# Shaping a minibinder against a DUF2442 domain-containing protein

The target is a bacterial DUF2442 domain-containing protein, possibly one domain of a longer chain. Its site combines hydrophobic side chains, several acidic residues and a strand with backbone groups available for hydrogen bonding.

Target sequence: MLPRVSHILANDDYTIKITFSNNEKKVYDCTKILKIEIFNELQDINYFKQARVKDGTIVWPHEQDICPDTLYLDAKEI

Starting binder, 89 residues: GRVYVLKVRKPDREAFRRSKRELRRYLRNYPDRLRILASVRGGRNGEPFLDIVIREEFRDIYEEIVRFAKERGFEIVAEREEEDYEEEQ

Backbone model:
Amino acid sequence: MLPRVSHILANDDYTIKITFSNNEKKVYDCTKILKIEIFNELQDINYFKQARVKDGTIVWPHEQDICPDTLYLDAKEI
Amino acid sequence: GRVYVLKVRKPDREAFRRSKRELRRYLRNYPDRLRILASVRGGRNGEPFLDIVIREEFRDIYEEIVRFAKERGFEIVAEREEEDYEEEQ
């Protein structure tokens, strides 16, 4: 099973620093997903920064989330 | 590259959440082939929906995902092909 999201820090540049359950730290770049319809609200930086950890992934207030396996595989190692 | 985008929905939010959890558990069999399994847009202005993004070369997995979604009672709202958002370097 791939690691799950444990902690996040959302940055002003639409990136999220993620600590995974295995203590790996990666950065997920959200700039390319802002064009996907369900993520259009993230273009408001204040809304983007309301991201939180839930159920091993990242969730926004209107229930947008990303598959946790996609986060682990696509995020870049630090 | 190109991707298939499959948009599915269910009107009942609790049933949607259960079915999404089951679909994601099923998709763990293919973790390196999925680009983005995009989330439901919830809230007062819309029914919950899920965008599933699969690379075009994995058409067989796309067809399996369509079948699995129908078995879980998802309605297919849209199917389209798009440029992969992560291909630019």
């Amino acid at each position: 099973m791939l690691p799950r999201v444990s902690h996040i820090l959302a940055n002003d540049d639409y990136t999220i620093k993620i600590t995974f359950s295995n203590n790996e730290k990666k950065v997920y770049d959200c700039t390319k997903i802002l064009k996907i319809e369900i993520f259009n609200e993230l273009q408001d930086i204040n809304y983007f920064k309301q991201a939180r950890v839930k159920d091993g992934t990242i969730v926004w207030p209107h229930e947008q989330d990303i598959c946790p396996d996609t986060l682990y595989l696509d995020a870049k190692e630090i | 590259g190109r991707v298939y985008v499959l948009k599915v929905r269910k009107p009942d939010r609790e049933a949607f959440r259960r079915s999404k959890r089951e679909l994601r558990r099923y998709l763990r069999n293919y973790p390196d082939r999925l680009r983005i399994l995009a989330s439901v847009r919830g809230g007062r202005n819309g029914e919950p929906f899920l965008d599933i993004v699969i690379r075009e070369e994995f058409r067989d997995i796309y067809e399996e995902i369509v079948r699995f979604a129908k078995e879980r009672g998802f309605e297919i709202v849209a199917e389209r092909e798009e440029e992969d958002y992560e291909e630019e370097q």

All structures and outcomes here are computed predictions, untested by experiment.

Residues belong to the binder unless marked as the target's. Each variant is built from and compared with the reference, the best design so far.

## The first helix and the strands

The first variant has glutamine in place of Arg13, leucine in place of Ala38 and valine in place of Gly42. Helical Arg13 grazes target Glu63, strand residue Ala38 grazes target Ile38, Phe39 and Asp65, and loop residue Gly42 shares a backbone hydrogen bond with target His62. If these replacements are applied, predicted binding goes down. No reliable pose emerges, so crowding at the two small residues is only a guess.

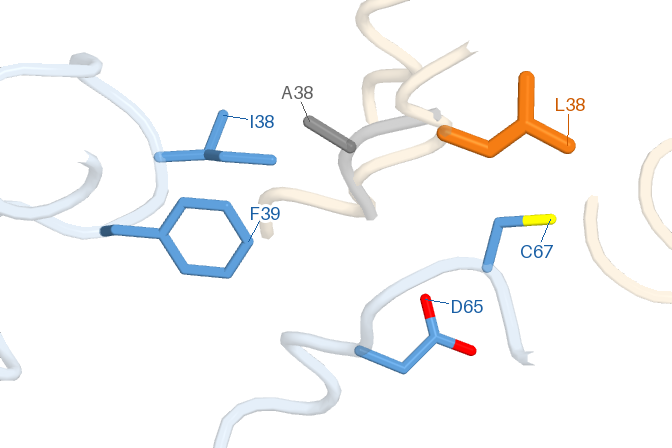
Leucine (orange) in place of Ala38 (gray), overlaid on the reference pose, with target Ile38, Phe39 and Asp65 (blue). The close-ups each come from a single predicted structure, whose polar contacts are dashed; the text goes by what most predictions agree on, which may be fewer bonds.

In the first helix, Lys20 and Arg24 form salt bridges with target Asp65, while loop residue Asp32 brushes target Leu73. With proline in place of Lys20 and glutamine in place of both Arg24 and Asp32, the binder is expected to underperform the reference. Its placement is uncertain, but losing two positive charges and putting proline in a helix are plausible costs.

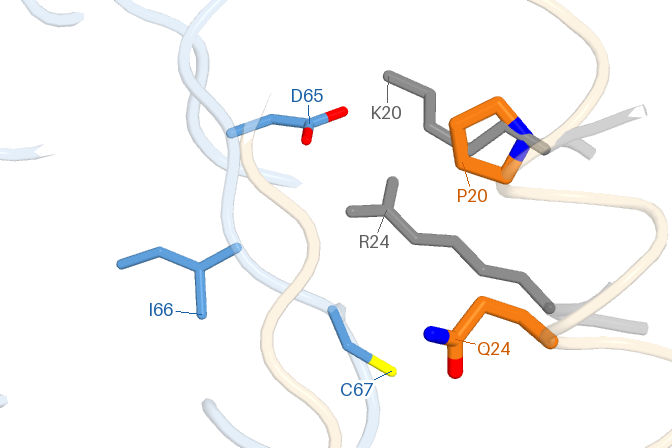
Proline and glutamine in place of Lys20 and Arg24, overlaid on the reference pose near target Asp65.

On the third strand, Phe49 only skims target Ile38. With isoleucine in place of Phe49, the modelled complex shows improved binding, and this becomes the reference. Ile49 makes no steady contact, but Phe16 now rests against target Glu63, suggesting an indirect benefit.

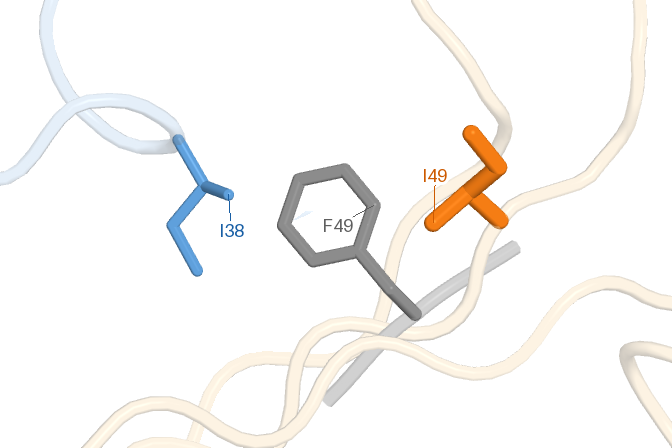
Isoleucine in place of Phe49, with target Ile38.

Next come tyrosine in place of Phe16, isoleucine in place of Arg35 and arginine in place of Val40. Phe16 meets target Glu63, second-strand Arg35 touches target Leu73 and pairs with target Asp74, and loop residue Val40 grazes target residues 63 to 65. The predicted effect is reduced engagement. The binder shifts and all three new side chains make only marginal contact; the lost salt bridge may contribute.

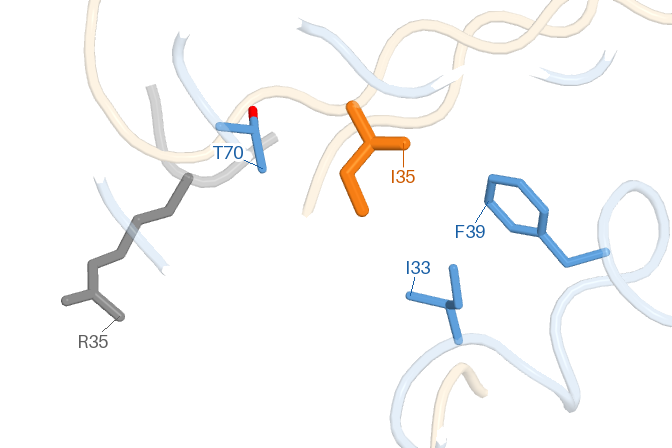
Isoleucine in place of Arg35 near target Ile33, Phe39 and Thr70, with the reference overlaid on the new pose.

If alanine is put in place of the lightly engaged Val40, predicted binding goes up, and the replacement is kept. Ala40 only brushes target His62, Glu63 and Gln64. A small side chain may sit more easily here, though the contacts do not establish why.

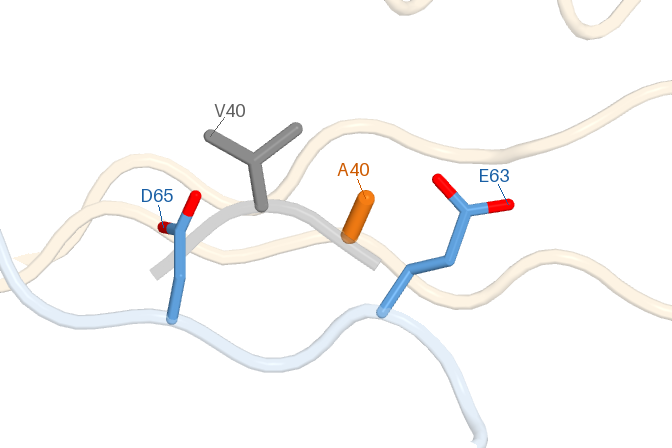
Alanine in place of Val40, with target Glu63 and Asp65.

## Around target Glu63 and Asp65

Arg24 pairs with target Asp65 and lies against target Cys67 and Pro68. In the loops, Arg41 touches target Ile38 and Glu86 has no steady partner. As long as it carries tyrosine in place of Arg24, glutamate in place of Arg41 and phenylalanine in place of Glu86, the binder is predicted to trail the reference. In a shifted pose, Tyr24 touches target Cys67 and Phe86 reaches target Lys32 and Ile33. Glu41 gains a backbone hydrogen bond but sits near target Glu63 and Asp65, which probably repel it.

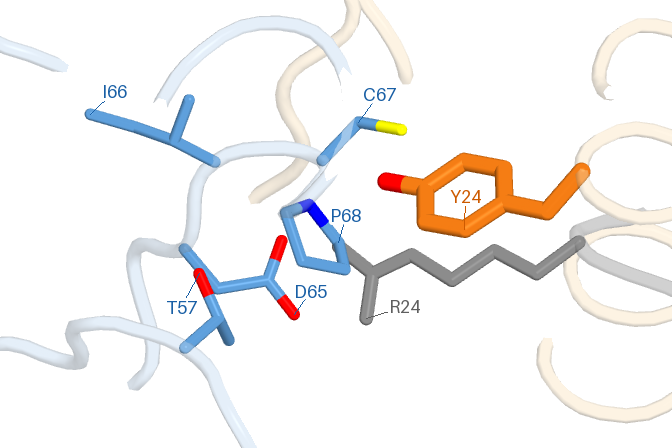
Tyrosine in place of Arg24, with target Asp65, Cys67 and Pro68.

With tyrosine in place of Arg24 as the only replacement, the modelled complex shows greatly impaired binding. Tyr24 still meets the same three target residues, but a hydrogen bond replaces the salt bridge to target Asp65. In this reference, the charge appears to matter.

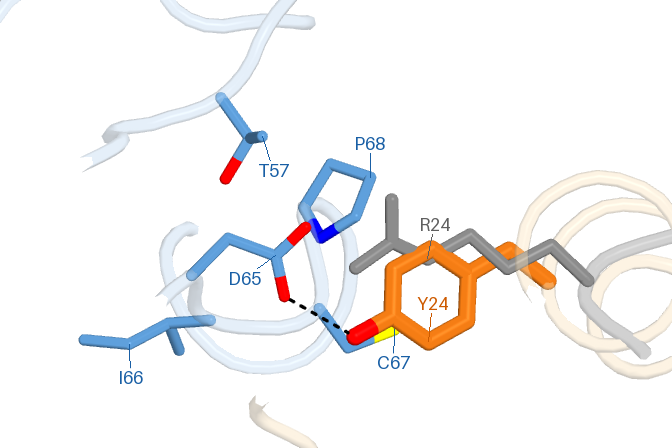
Tyrosine alone in place of Arg24, with target Asp65, Cys67 and Pro68.

Another variant has valine in place of Leu34, glutamate in place of Arg41 and threonine in place of Asp51. Second-strand Leu34 contacts target Asp69 and Thr70, while Arg41 and third-strand Asp51 touch target Ile38. The computed effect is sharply reduced engagement. Without a dependable pose, the loss cannot be assigned to any one replacement.

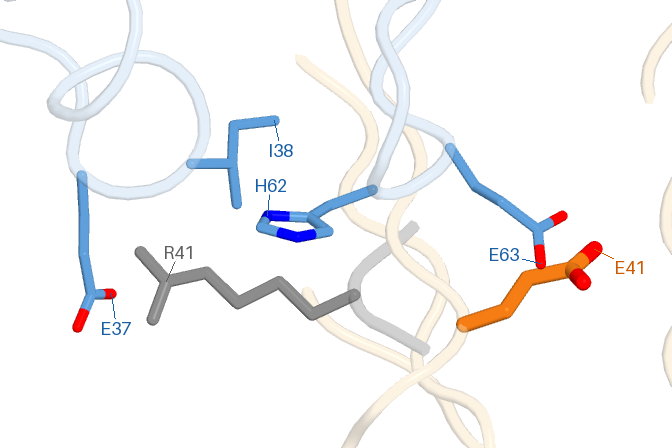
Glutamate in place of Arg41, overlaid on the reference pose near target Glu37, Ile38 and Glu63.

Helical Arg28 has no steady contact, whereas second-strand Ile36 touches target Cys67 and hydrogen-bonds through its backbone to target Thr70. If the binder takes serine in place of Arg28, alanine in place of Ile36 and glutamate in place of Arg41, predicted binding falls steeply. No trustworthy pose results. Glu41 recurs in three losing variants, suggesting, without isolating it, that negative charge suits this acidic region poorly.

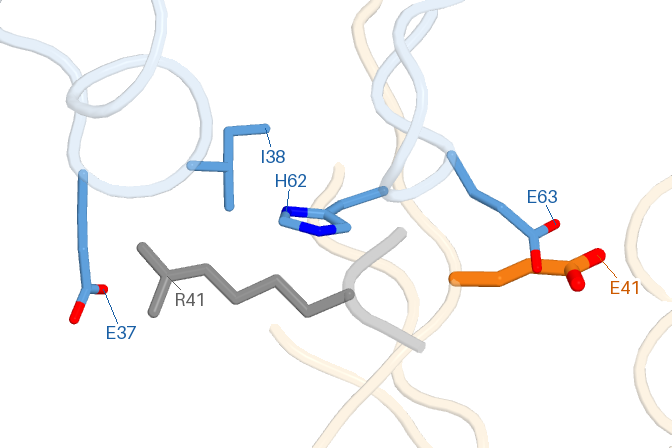
Glutamate in place of Arg41, overlaid on the reference pose near target Ile38, His62 and Glu63.

## The second strand and its surroundings

Ile36 lies against target Cys67, and both Ser39 and Arg41 against target Ile38. With lysine in place of Ile36, valine in place of Ser39 and histidine in place of Arg41, the binder is expected to fall far behind the reference. It cannot be placed with confidence, leaving the cause unresolved.

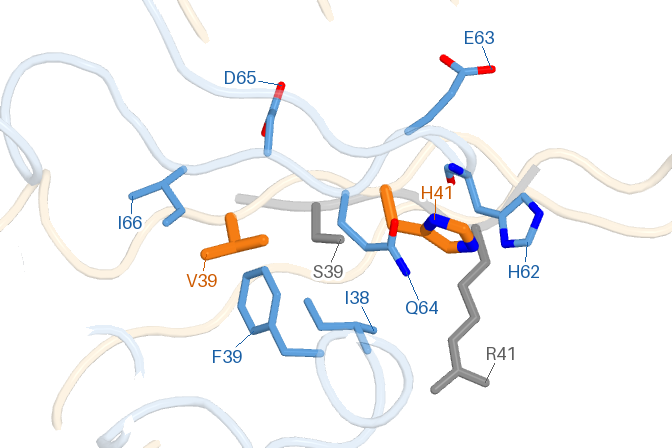
Valine and histidine in place of Ser39 and Arg41, overlaid on the reference pose near target Ile38 and Gln64.

Strand residues Lys7 and Glu82 both contact target Glu37, and Leu37 touches target Ile33. Following the introduction of arginine in place of Lys7, aspartate in place of Leu37 and serine in place of Glu82, modelled binding is severely impaired. Arg7 keeps the salt bridge, Ser82 loses contact and Asp37 pairs its backbone with target Cys67. Placing a carboxylate beside hydrophobic residues is a likely penalty.

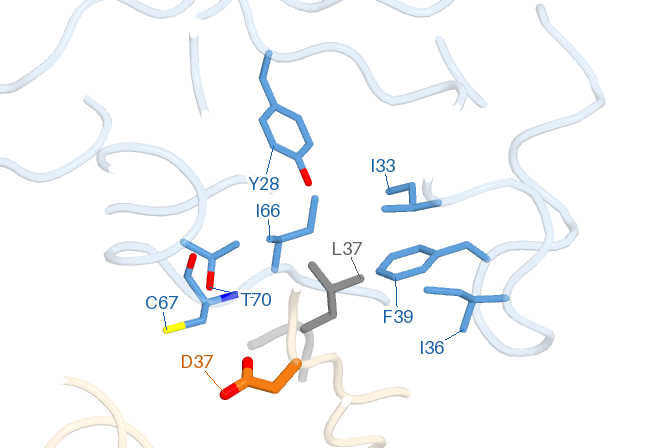
Aspartate in place of Leu37, with target Ile33, Phe39 and Cys67.

The next replacement is phenylalanine in place of Glu86, a tail residue without a steady partner. The predicted effect is much reduced engagement. Phe86 finds no partner either, and the binder shifts, losing packing at Val3, Leu34 and Leu37. The contacts do not explain the shift.

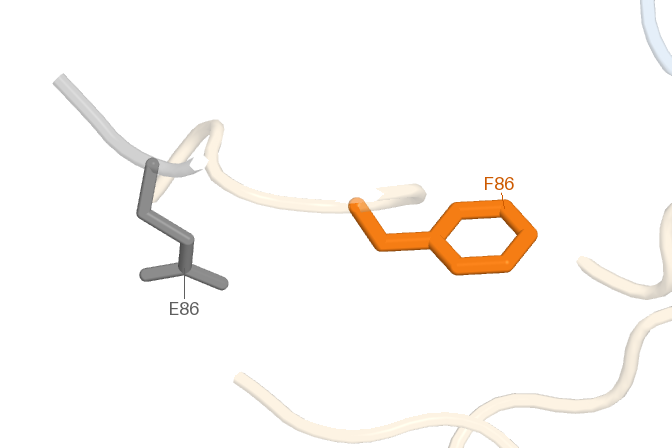
Phenylalanine in place of Glu86, with the reference overlaid on the new pose.

Arg28 remains unengaged, loop residue Pro31 grazes target Asp69 and Leu73, and Leu37 meets target Ile33. If the binder takes serine in place of Arg28, alanine in place of Pro31 and tyrosine in place of Leu37, predicted binding rises greatly, and all three are carried forward.

In a shifted pose, Tyr37 spans target Ile33, Ile36, Phe39 and Ile66. Ala31 settles against target Asp69, which Ser28 only brushes. The aromatic ring plausibly fills the hydrophobic patch better than leucine, outweighing salt bridges lost at Lys7 and Arg13, although no variant tests it alone.

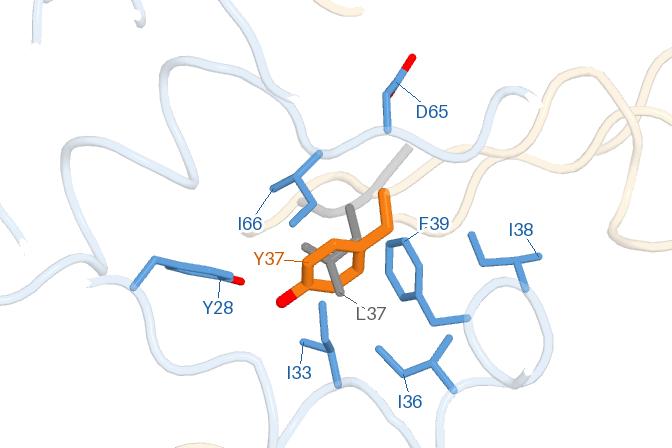
Tyrosine in place of Leu37, with target Ile33, Ile36, Phe39 and Ile66.

Here Arg24 pairs with target Asp65, Ile36 contacts target Cys67 and Thr70, and loop residue Arg33 has no steady contact. As long as tyrosine in place of Arg24, lysine in place of Arg33 and alanine in place of Ile36 are included together, the binder is predicted to outbind the reference, and so replaces it.

Tyr24 hydrogen-bonds to target Asp65 and covers target Cys67 and Pro68. Ala36 retains both backbone hydrogen bonds, and Lys33 stays unengaged. Since Tyr24 alone fares badly in an earlier reference, its value seems to depend on context, perhaps the new pose or room left by Ala36.

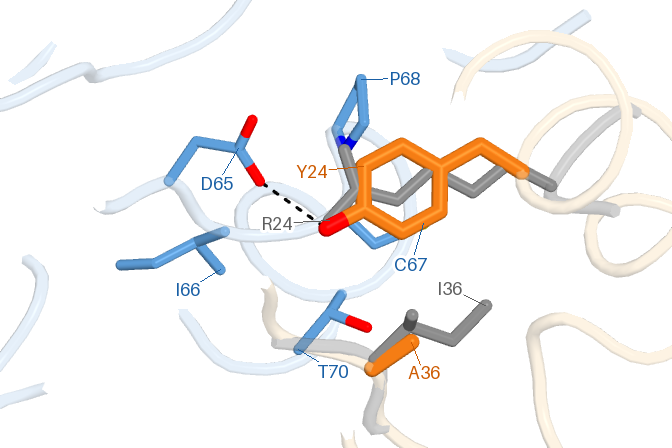
Tyrosine and alanine in place of Arg24 and Ile36, with target Asp65, Cys67, Pro68 and Thr70.

Ala31 touches target Asp69, Ala36 bonds to target Cys67 and Thr70, and loop residue Arg44 makes a backbone hydrogen bond to target Glu37. With proline in place of Ala31, glycine in place of Ala36 and lysine in place of Arg44, the modelled complex shows much weaker binding. Pro31 keeps its contact, but Gly36 and Lys44 scarcely reach the target, and Tyr24 loses packing. Glycine's flexibility may loosen the strand.

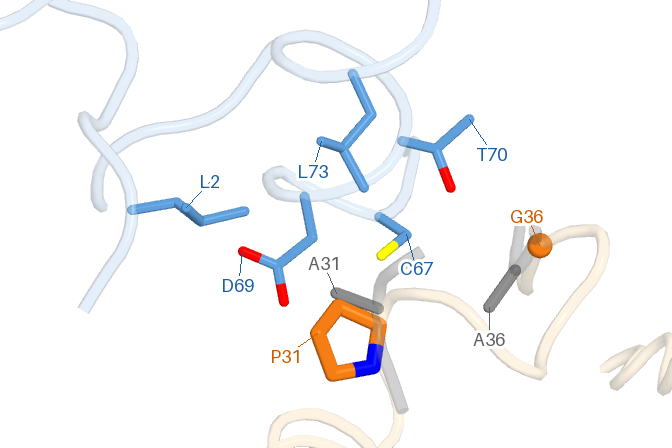
Proline and glycine in place of Ala31 and Ala36, with target Cys67, Asp69 and Thr70.

## The outer loops and the helix face

Loop residue Lys10 has no steady target contact. The computed effect of phenylalanine in place of Lys10 is greatly reduced engagement. Phe10 is also unengaged, yet the binder moves, and Ala36 loses its backbone bond to target Cys67. The harm appears indirect.

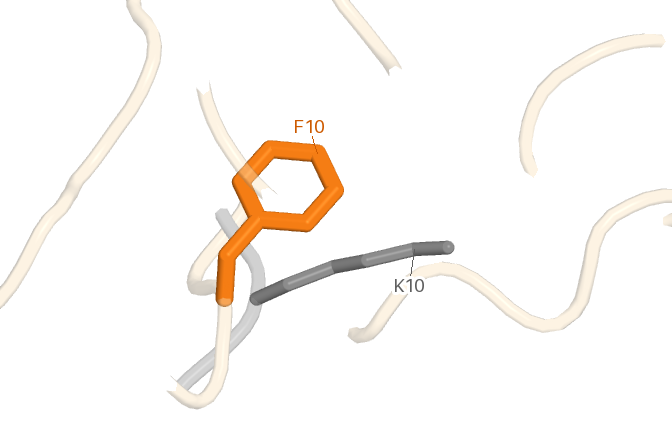
Phenylalanine in place of Lys10, with the reference overlaid on the new pose.

If aspartate is put in place of Glu88, an unengaged tail residue, predicted binding stays about flat and the reference stands. Asp88 keeps the charge and likewise lacks a steady partner, probably explaining the tolerance.

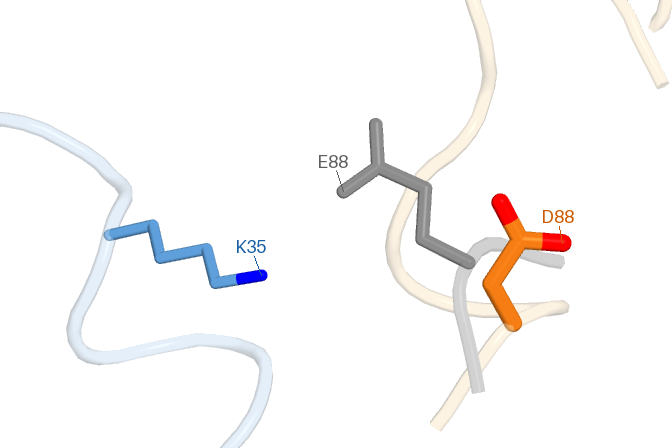
Aspartate in place of Glu88, with target Lys35.

Helical Lys20 lies against target Asp65 and forms a salt bridge with it. With asparagine in place of Lys20, the binder is expected to underperform the reference. Shorter and neutral, Asn20 hardly reaches that aspartate, so the lost charge pair is the likely cause.

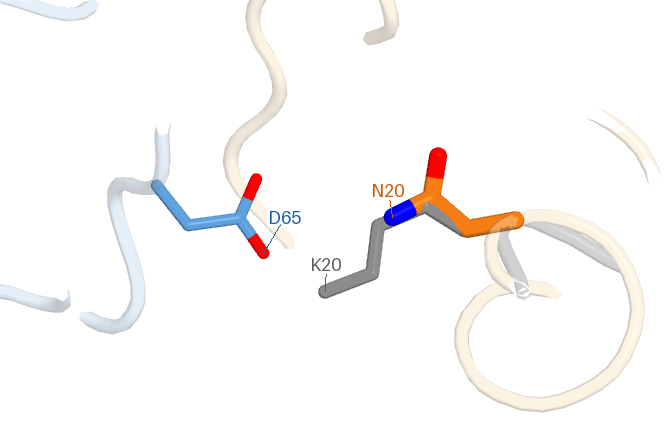
Asparagine in place of Lys20, with target Asp65.

In the tail, Tyr85 rests on target Lys32, Lys35 and Ile36. With isoleucine in place of Tyr85, the modelled complex shows essentially unchanged binding, and the reference is retained. Ile85 holds none of those contacts, suggesting that they contribute little.

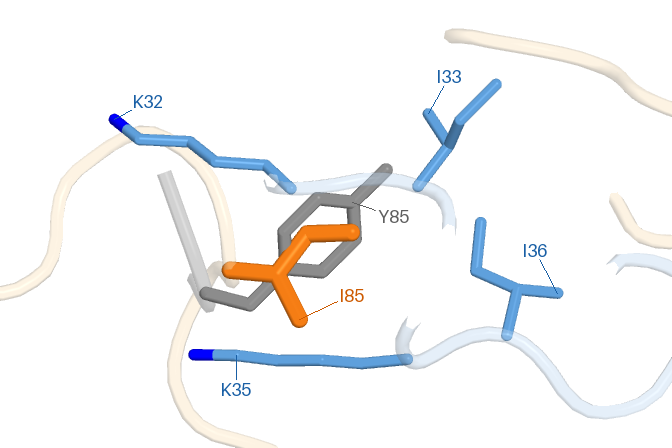
Isoleucine in place of Tyr85, with target Lys32, Lys35 and Ile36.

## The whole interface

The best design carries Tyr24, Ser28, Ala31, Lys33, Ala36, Tyr37, Ala40 and Ile49, and is predicted to bind far better than the start.

Final sequence: GRVYVLKVRKPDREAFRRSKRELYRYLSNYADKLRAYASARGGRNGEPILDIVIREEFRDIYEEIVRFAKERGFEIVAEREEEDYEEEQ

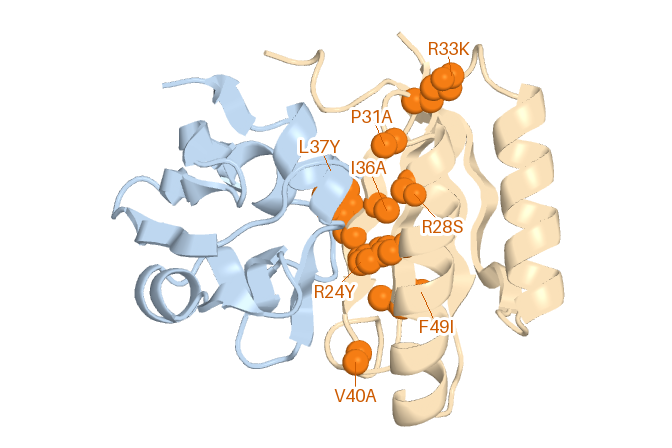
The final complex, with the target pale blue, the binder pale orange and the replaced side chains as orange spheres.

The predictions favor a binder strand that pairs with the target backbone, through Ala36 to target Cys67 and Ala38 to target Asp65, with a large aromatic side chain at position 37 covering the hydrophobic patch. They also favor long, positive side chains facing the acids: Lys20 at target Asp65, and Arg17 and Arg41 at target Glu63. Alanine at 40 and isoleucine at 49 each help individually, whereas tyrosine at 24 is favored only alongside other replacements.

The predictions argue against a short, neutral residue at 20 and against phenylalanine at the outlying positions 10 and 86. Less certainly, because the evidence comes from combined replacements, they disfavor acids at 37 and 41, glycine at 36 and proline in the first helix.